# Designing a nanobody against A1AO H+ ATPase subunit F

Our target is A1AO H+ ATPase subunit F from Thermoplasmatales.

Target sequence: MNNICVIGERELITGFKLIGIGDAFEFKDKNDVLRIFNAKKYKYIFLSQSTERYFNENELNILKSSIDPLVIFVPMPGISEEESVFELAKRILGIDIGD

Starting nanobody, numbered sequentially along the chain: QVQLVESGGGSVQAGGSLRLSCAASGSITRHYDFGWFRQAPGKEREGVAALIVDKGKAYYADSVKGRFTVSLDNAKNTVYLQMNSLKPEDTALYYCAAFEGKFDSSGPSAIETYWGQGTQVTVSA

A model of the two together, with the target as the first chain:
Amino acid sequence: MNNICVIGERELITGFKLIGIGDAFEFKDKNDVLRIFNAKKYKYIFLSQSTERYFNENELNILKSSIDPLVIFVPMPGISEEESVFELAKRILGIDIGD
Amino acid sequence: QVQLVESGGGSVQAGGSLRLSCAASGSITRHYDFGWFRQAPGKEREGVAALIVDKGKAYYADSVKGRFTVSLDNAKNTVYLQMNSLKPEDTALYYCAAFEGKFDSSGPSAIETYWGQGTQVTVSA
């Protein structure tokens, strides 16, 4: 299924790859996110919340208000990433994909 | 492109140990990370462990945490899965996977996943 992608830190995208979901992109800069968003290839983009600091207010409003693709910001602060990466990804997928 | 060959599978009694190997060869780019997956008959394939090579961090499914350890021998380009305290429910076909990040600056490239052929692990009661 190519309707879904995840963009973020290697820890986040590894968790999504272990569940077997979608395309994964390592975050390098905000312009890659905007190119993926504007290409309209995916219906769902899971984006690490830590990337928010790189976008200006207009860009964030565009990302957060979009319906297609739907951009879901994934929070990972303060959690033991070694032990909870799989469970975080499973929970987000269950909520945001709506199988 | 990378080629992955798993070995080390076999039959063992519950409580036993096995060490799986995944030898990586071929054209390799920087920033490979590795994962181990398994698929039991009639079940979906599930992720078991992952290793983020640059950071030396390992991640484990809850069902294997504390029993399995993933490691890398850089000199041999070989990833290992040490499986201790094996249980019958660990019986599955085990796959090695490589996650290739591409860092050419022509634009965003999806991470590619490369799979081995799998090695069978059977744990008898």

Every structure and outcome here is computed rather than measured, with each effect judged by comparing predicted interfaces.

## Trial 1: Ile52→Asp

Given Ile52→Asp, the variant is expected to fall far short of the starting nanobody in binding the target. Ile52, in the binder's CDR2 loop, rests against the target's Glu11. With aspartate there, the nanobody can't be placed reliably. A likely reason is that we've traded a hydrophobic contact for a negative charge beside another negative charge. The starting sequence remains our working design.

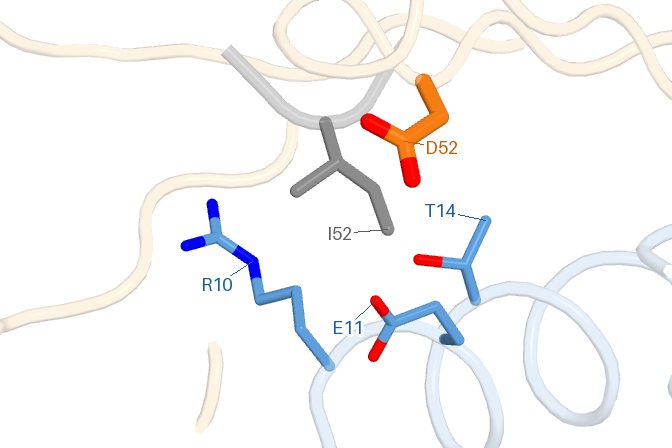
Ile52→Asp, with the old side chain in gray, the new one in orange, and target residues Arg10, Glu11 and Thr14 in blue. Only one of the repeated predictions is pictured each time, with dashes for its possible hydrogen bonds; the description keeps to bonds found in a majority of the models.

## Trial 2: Phe99→Tyr

Let's talk about Phe99→Tyr. It's predicted to hurt binding. In the binder's CDR3, Phe99 lies against the target's Lys17. Tyrosine adds only a hydroxyl, yet the modelled complex becomes uncertain. Perhaps that polar tip finds too little room, or no hydrogen-bonding partner. We keep phenylalanine.

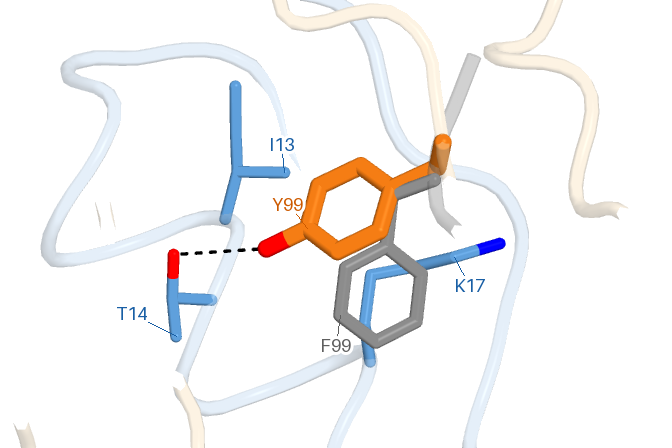
Phe99→Tyr with the target's Ile13, Thr14 and Lys17.

## Trial 3: Ser109→Thr

If Ser109→Thr is tested, it's predicted to come out ahead of the working design. This CDR3 serine only brushes the target's Ala24 and Phe25, and threonine just grazes Phe25, so the contacts don't explain the gain. Threonine's branched side chain favors an extended backbone, which might suit a loop running beside a target strand. We carry Thr109 forward.

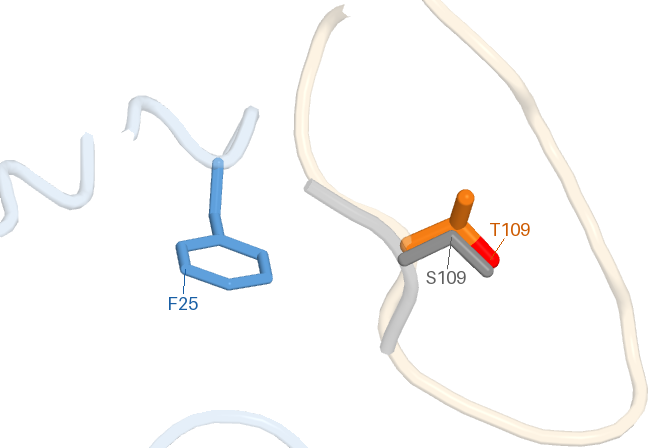
Ser109→Thr beside the target's Phe25.

## Trial 4: Phe103→Tyr

Should Phe103→Tyr be adopted, we expect the target to be held about as tightly as before. The CDR3 phenylalanine touches the target's Glu26 and Lys28, while tyrosine keeps only Lys28.

Nearby, the binder's Ser106 gains a backbone hydrogen bond to target Arg35, and its Ala110 meets target Asp23. But its Pro108 loses touch with target Phe25 and Ile36. These shifts may simply cancel, and Phe103 stays.

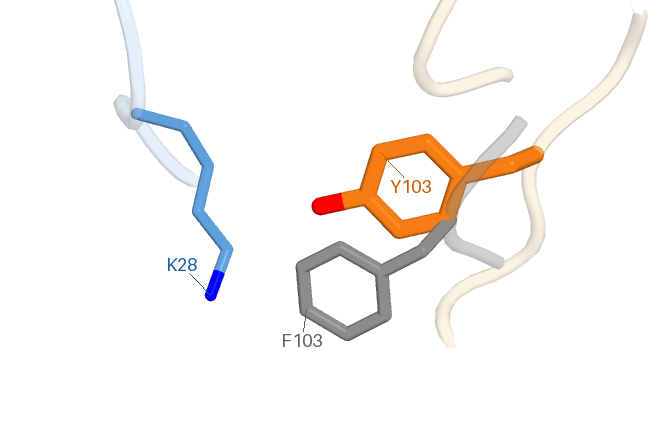
Phe103→Tyr near the target's Lys28, with the old binder laid onto the new pose.

## Trial 5: Ala50→Trp/Thr113→Asp

If Ala50→Trp/Thr113→Asp goes ahead, the working design is predicted to remain by far the better binder. Ala50 in CDR2 sits against the target's Leu18, and Thr113 in CDR3 hydrogen-bonds to the target's Lys17.

The double mutant has no dependable pose. You might imagine aspartate pairing with that lysine, or tryptophan crowding the leucine, but this trial can't separate their effects. We take neither mutation.

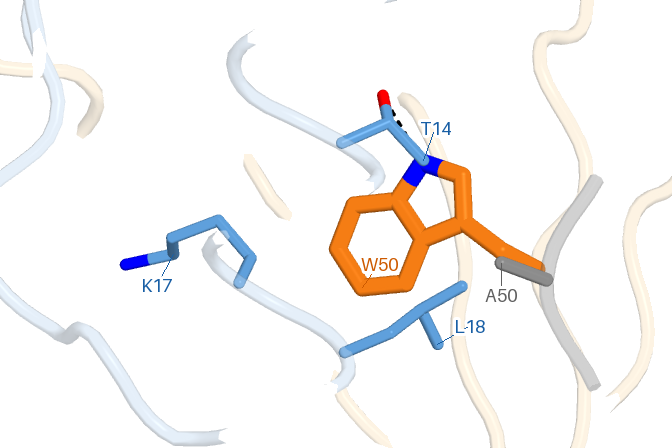
Ala50→Trp with the target's Thr14, Lys17 and Leu18.

## Trial 6: Asp33→Tyr

Asp33→Tyr, applied to this nanobody, yields a much looser binder in the prediction. Asp33 in CDR1 forms a salt bridge with the target's Arg10. Tyrosine can lean on that arginine, but it offers no opposite charge.

There are new contacts too: binder Tyr32 meets the same arginine, and binder Thr109 touches target Glu26 and pairs with its backbone. Apparently these can't make up for what aspartate provides, so we keep Asp33.

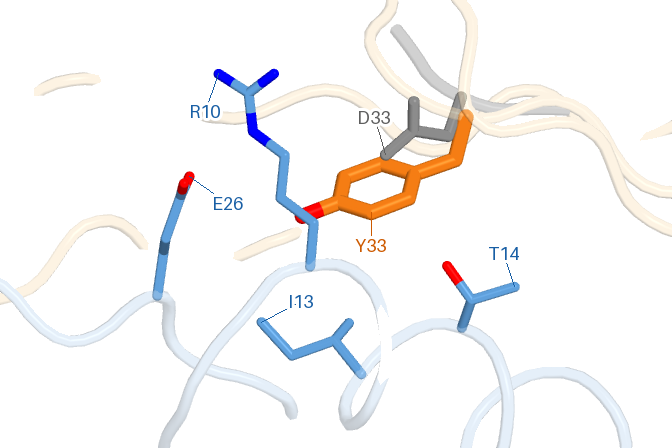
Asp33→Tyr with the target's Arg10, Ile13, Thr14 and Glu26.

## Trial 7: Tyr32→Leu/Phe99→Leu

Given Tyr32→Leu/Phe99→Leu, we expect binding to fall well below that of the working design. Tyr32 in CDR1 only skims the target's Arg10, whereas the binder's Phe99 now covers target Thr14 and Lys17.

With both rings gone, no convincing complex emerges. Phe99 has more contact to lose, but Tyr32 could be supporting its own loop, so we can't assign the blame. Both aromatics stay.

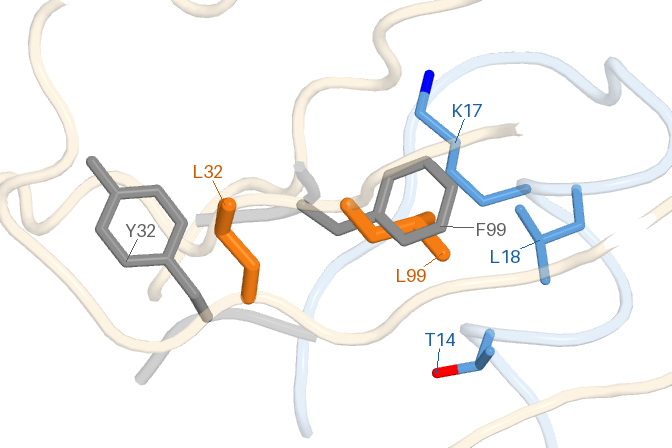
Tyr32→Leu/Phe99→Leu with the target's Thr14, Lys17 and Leu18.

## Trial 8: Asp33→Glu

Now consider Asp33→Glu. It hurts predicted binding badly. Like aspartate, glutamate makes a salt bridge to the target's Arg10, so the contacts offer no explanation. Possibly the extra methylene forces a strained geometry. Taken with the tyrosine result, this suggests that the position needs both the charge and the short reach. Asp33 remains.

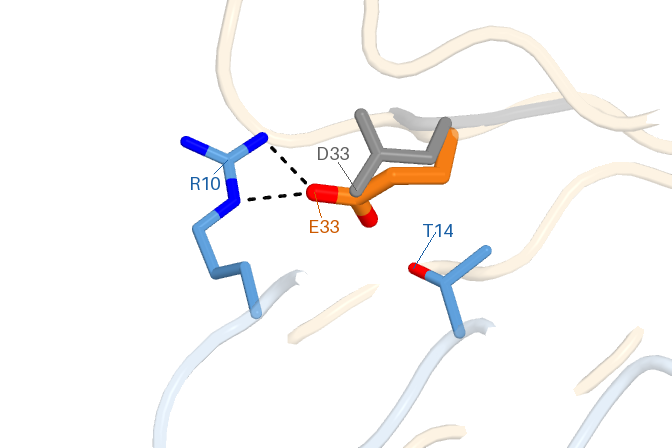
Asp33→Glu beside the target's Arg10 and Thr14.

## Trial 9: Ala50→Trp

If Ala50→Trp is tested alone, it's expected to finish far behind the working design. Alanine fits against the target's Leu18, and with tryptophan the pose is again unreliable. There's probably no room for so large a ring against this helix.

This mutation alone could therefore account for trial 5, leaving the effect of Thr113→Asp unknown. We keep alanine.

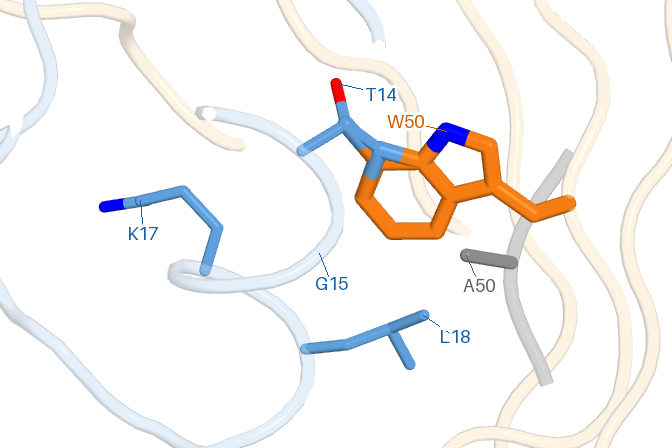
Ala50→Trp with the target's Thr14, Gly15, Lys17 and Leu18.

## Trial 10: Phe99→Arg

Should we adopt Phe99→Arg, the prediction is a far weaker hold on the target. We give up the ring lying across the target's Thr14 and Lys17, and the variant finds no trustworthy placement. Arginine would bring a positive charge close to that lysine, so repulsion may compound the lost packing. The working design is unchanged.

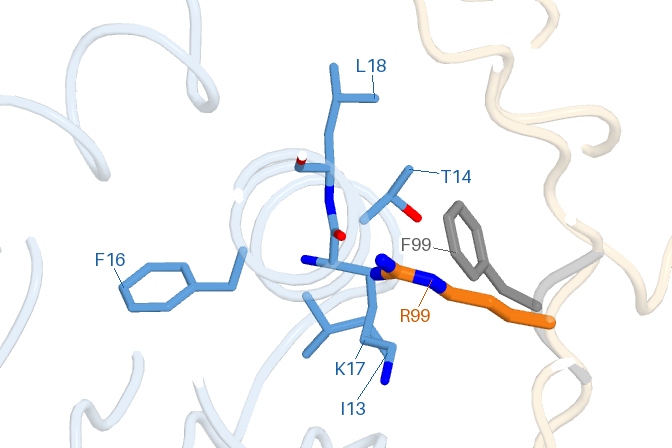
Phe99→Arg near target residues including Thr14, Lys17 and Leu18, with the variant laid onto the earlier design's pose.

## Trial 11: Tyr59→Glu/Phe99→Leu

If Tyr59→Glu/Phe99→Leu goes ahead, the working design is expected to be much the stronger binder. Tyr59 in CDR2 rests on the target's Ser84 and Val85, while the binder's Phe99 covers target Thr14 and Lys17.

The variant's pose is too uncertain to read contacts from. Leu99 also appears in trial 7, which makes it a suspect, but neither trial isolates it. We leave both mutations behind.

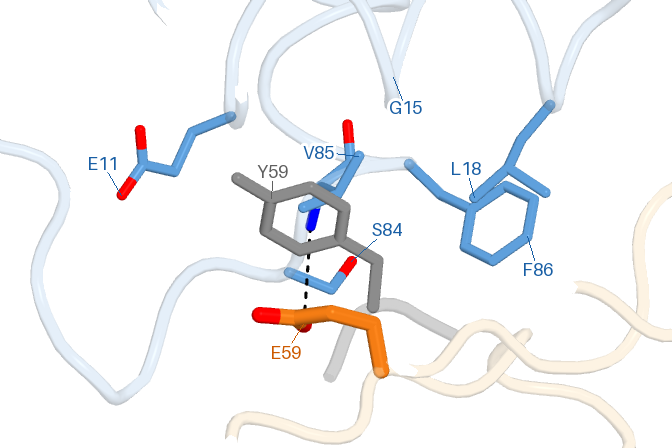
Tyr59→Glu with target residues including Ser84, Val85 and Phe86.

## Trial 12: Tyr59→Asp

Tyr59→Asp, applied to the working design, yields a far tighter predicted binder. Aspartate keeps tyrosine's contacts with the target's Ser84 and Val85, reaches Phe86, and hydrogen-bonds to the Val85 backbone. A short carboxylate is a good partner for exposed backbone NH groups, which may be why it suits this helical stretch.

Elsewhere, binder Lys57 bonds to the backbone of target Glu83, binder Asp62 forms a salt bridge with target Lys90, and binder Asp54 settles against target Arg10. The binder's Ala50 does lose contact with target Leu18. Asp59 joins Thr109 in the working design.

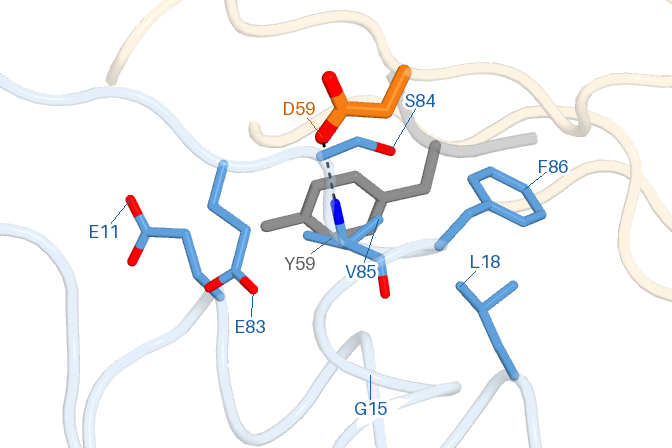
Tyr59→Asp with target residues including Glu83, Ser84, Val85 and Phe86.

## Trial 13: Lys55→Tyr

Given Lys55→Tyr, the variant is expected to fall short of the working design. Lys55 in CDR2 lies along the target's Glu11 and forms a salt bridge with it. Tyrosine preserves the packing but loses the charge pair, plausibly the main cost.

Other contacts shift as well. The binder's Gly47 and Ala50 engage target Leu18, for instance, while its Lys57 lets go of target Glu83. We keep Lys55.

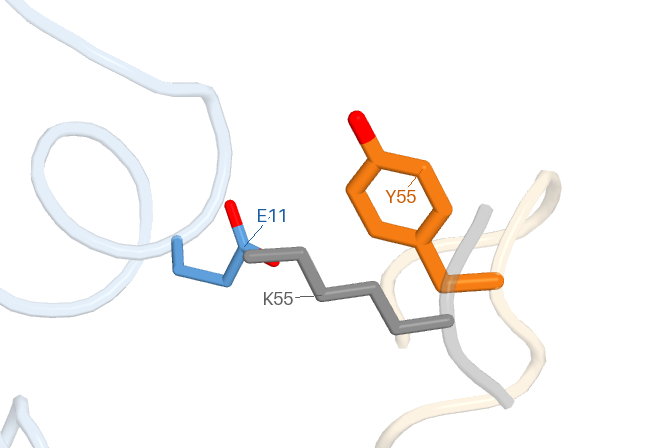
Lys55→Tyr beside the target's Glu11.

## Trial 14: Asp59→Tyr/Pro108→Ala

Let's turn to Asp59→Tyr/Pro108→Ala. It sharply weakens computed binding. Restoring tyrosine removes the hydrogen bond to the target's Val85 backbone, along with the neighboring gains from trial 12. In CDR3, Pro108 nestles against target Phe25, Asp32 and Ile36, whereas alanine hardly reaches target Arg35.

Undoing Asp59 could explain a large drop by itself, so proline's share is unclear. We retain Asp59 and Pro108.

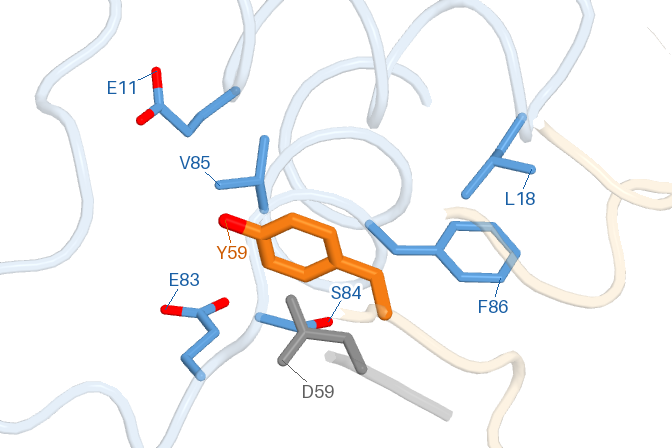
Asp59→Tyr with target residues including Glu83, Ser84, Val85 and Phe86.

## Trial 15: Asp54→Glu/Ala110→Arg

If Asp54→Glu/Ala110→Arg is tested, the prediction puts it ahead of the working design. In CDR2, Asp54 has a salt bridge to the target's Arg10, while glutamate makes no lasting contact. In CDR3, Arg110 keeps alanine's contact with target Phe25 and adds a salt bridge to target Asp23, although it approaches the target's positive Lys41.

The binder's His31 also gains a backbone hydrogen bond to target Arg10. It's tempting to credit the new salt bridge, but the mutations arrive together. We carry both forward.

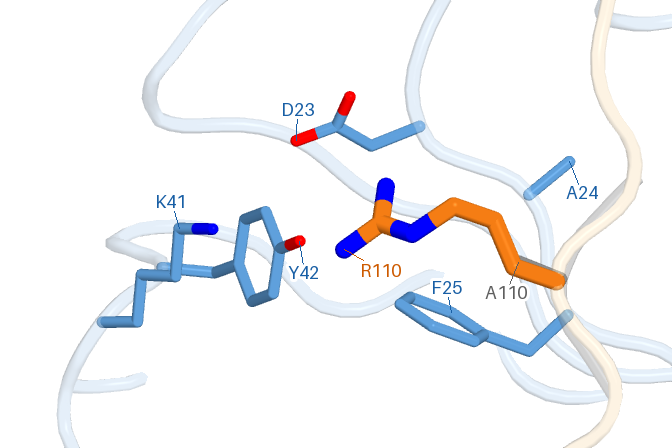
Ala110→Arg with target residues including Asp23, Phe25 and Lys41.

## Trial 16: Phe99→Trp/Ile111→Val

Should Phe99→Trp/Ile111→Val be adopted, we expect the target to be held much more weakly. Tryptophan still covers the target's Thr14 and Lys17, but the backbone hydrogen bond to target Arg10 disappears. Further along CDR3, valine keeps isoleucine's backbone bonds to target Lys17 and Ala24, and gains packing against target Lys17 and Phe25 while losing Arg10.

Both positions thus release that arginine, which may matter, though we can't tell which mutation costs more. We take neither.

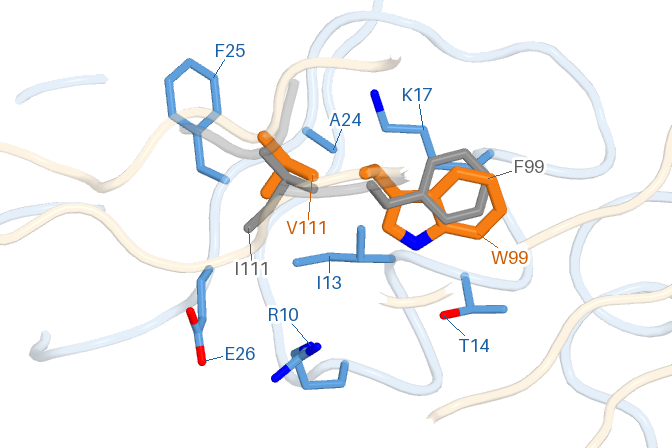
Phe99→Trp/Ile111→Val with target residues including Arg10, Thr14, Lys17 and Ala24.

## Trial 17: Ile52→Tyr

If Ile52→Tyr goes ahead, the working design is predicted to stay the better binder. Isoleucine now touches the target's Arg10 and Glu11. Tyrosine shifts to Glu11 and Thr14, and the binder's Asp59 loses its packing against target Phe86. Together with trial 1, this suggests a preference for a compact hydrophobic side chain. Ile52 stays.

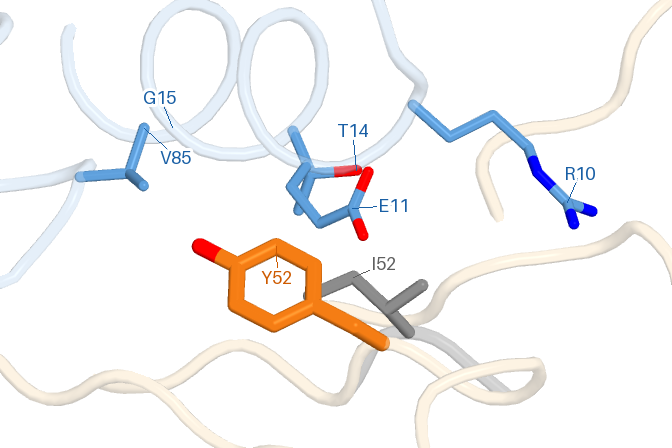
Ile52→Tyr with target residues including Arg10, Glu11 and Thr14.

## What this target wants from a binder

Our best design carries Asp54→Glu/Tyr59→Asp/Ser109→Thr/Ala110→Arg. Its interface is modelled with confidence, and it's predicted to bind far better than the starting nanobody.

Final sequence: QVQLVESGGGSVQAGGSLRLSCAASGSITRHYDFGWFRQAPGKEREGVAALIVEKGKADYADSVKGRFTVSLDNAKNTVYLQMNSLKPEDTALYYCAAFEGKFDSSGPTRIETYWGQGTQVTVSA

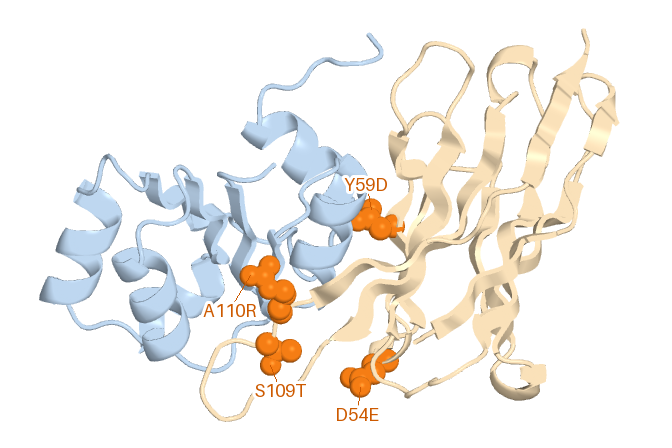
The final complex, with the target in pale blue, the binder in pale orange, and side chains that differ from the start as orange spheres.

So what do the predictions favor? Along the target helix from Arg10 to Leu18, they favor complementary charges and a close fit. The binder's Asp33 pairs with target Arg10, and its Lys55 with target Glu11. Around them, the binder does best with a small Ala50, a compact hydrophobic Ile52 and a plain phenyl ring at position 99.

At the target's Ser84 to Phe86, they favor a short hydrogen-bond acceptor, the binder's Asp59, which brings the largest predicted gain. Along the target strand from Asp23 to Glu26, the binder's Thr109 and Ile111 pair backbone to backbone, Pro108 adds packing and Arg110 adds a salt bridge. Remember that Arg110 is supported only in combination with Glu54.

On the binder, the predictions argue against great bulk at position 50, aspartate or tyrosine at 52, losing the charge at 55, and a hydroxyl or positive charge at 99. And be wary of swaps that look conservative: at position 33, glutamate keeps the salt bridge and still fares far worse than aspartate in predicted binding.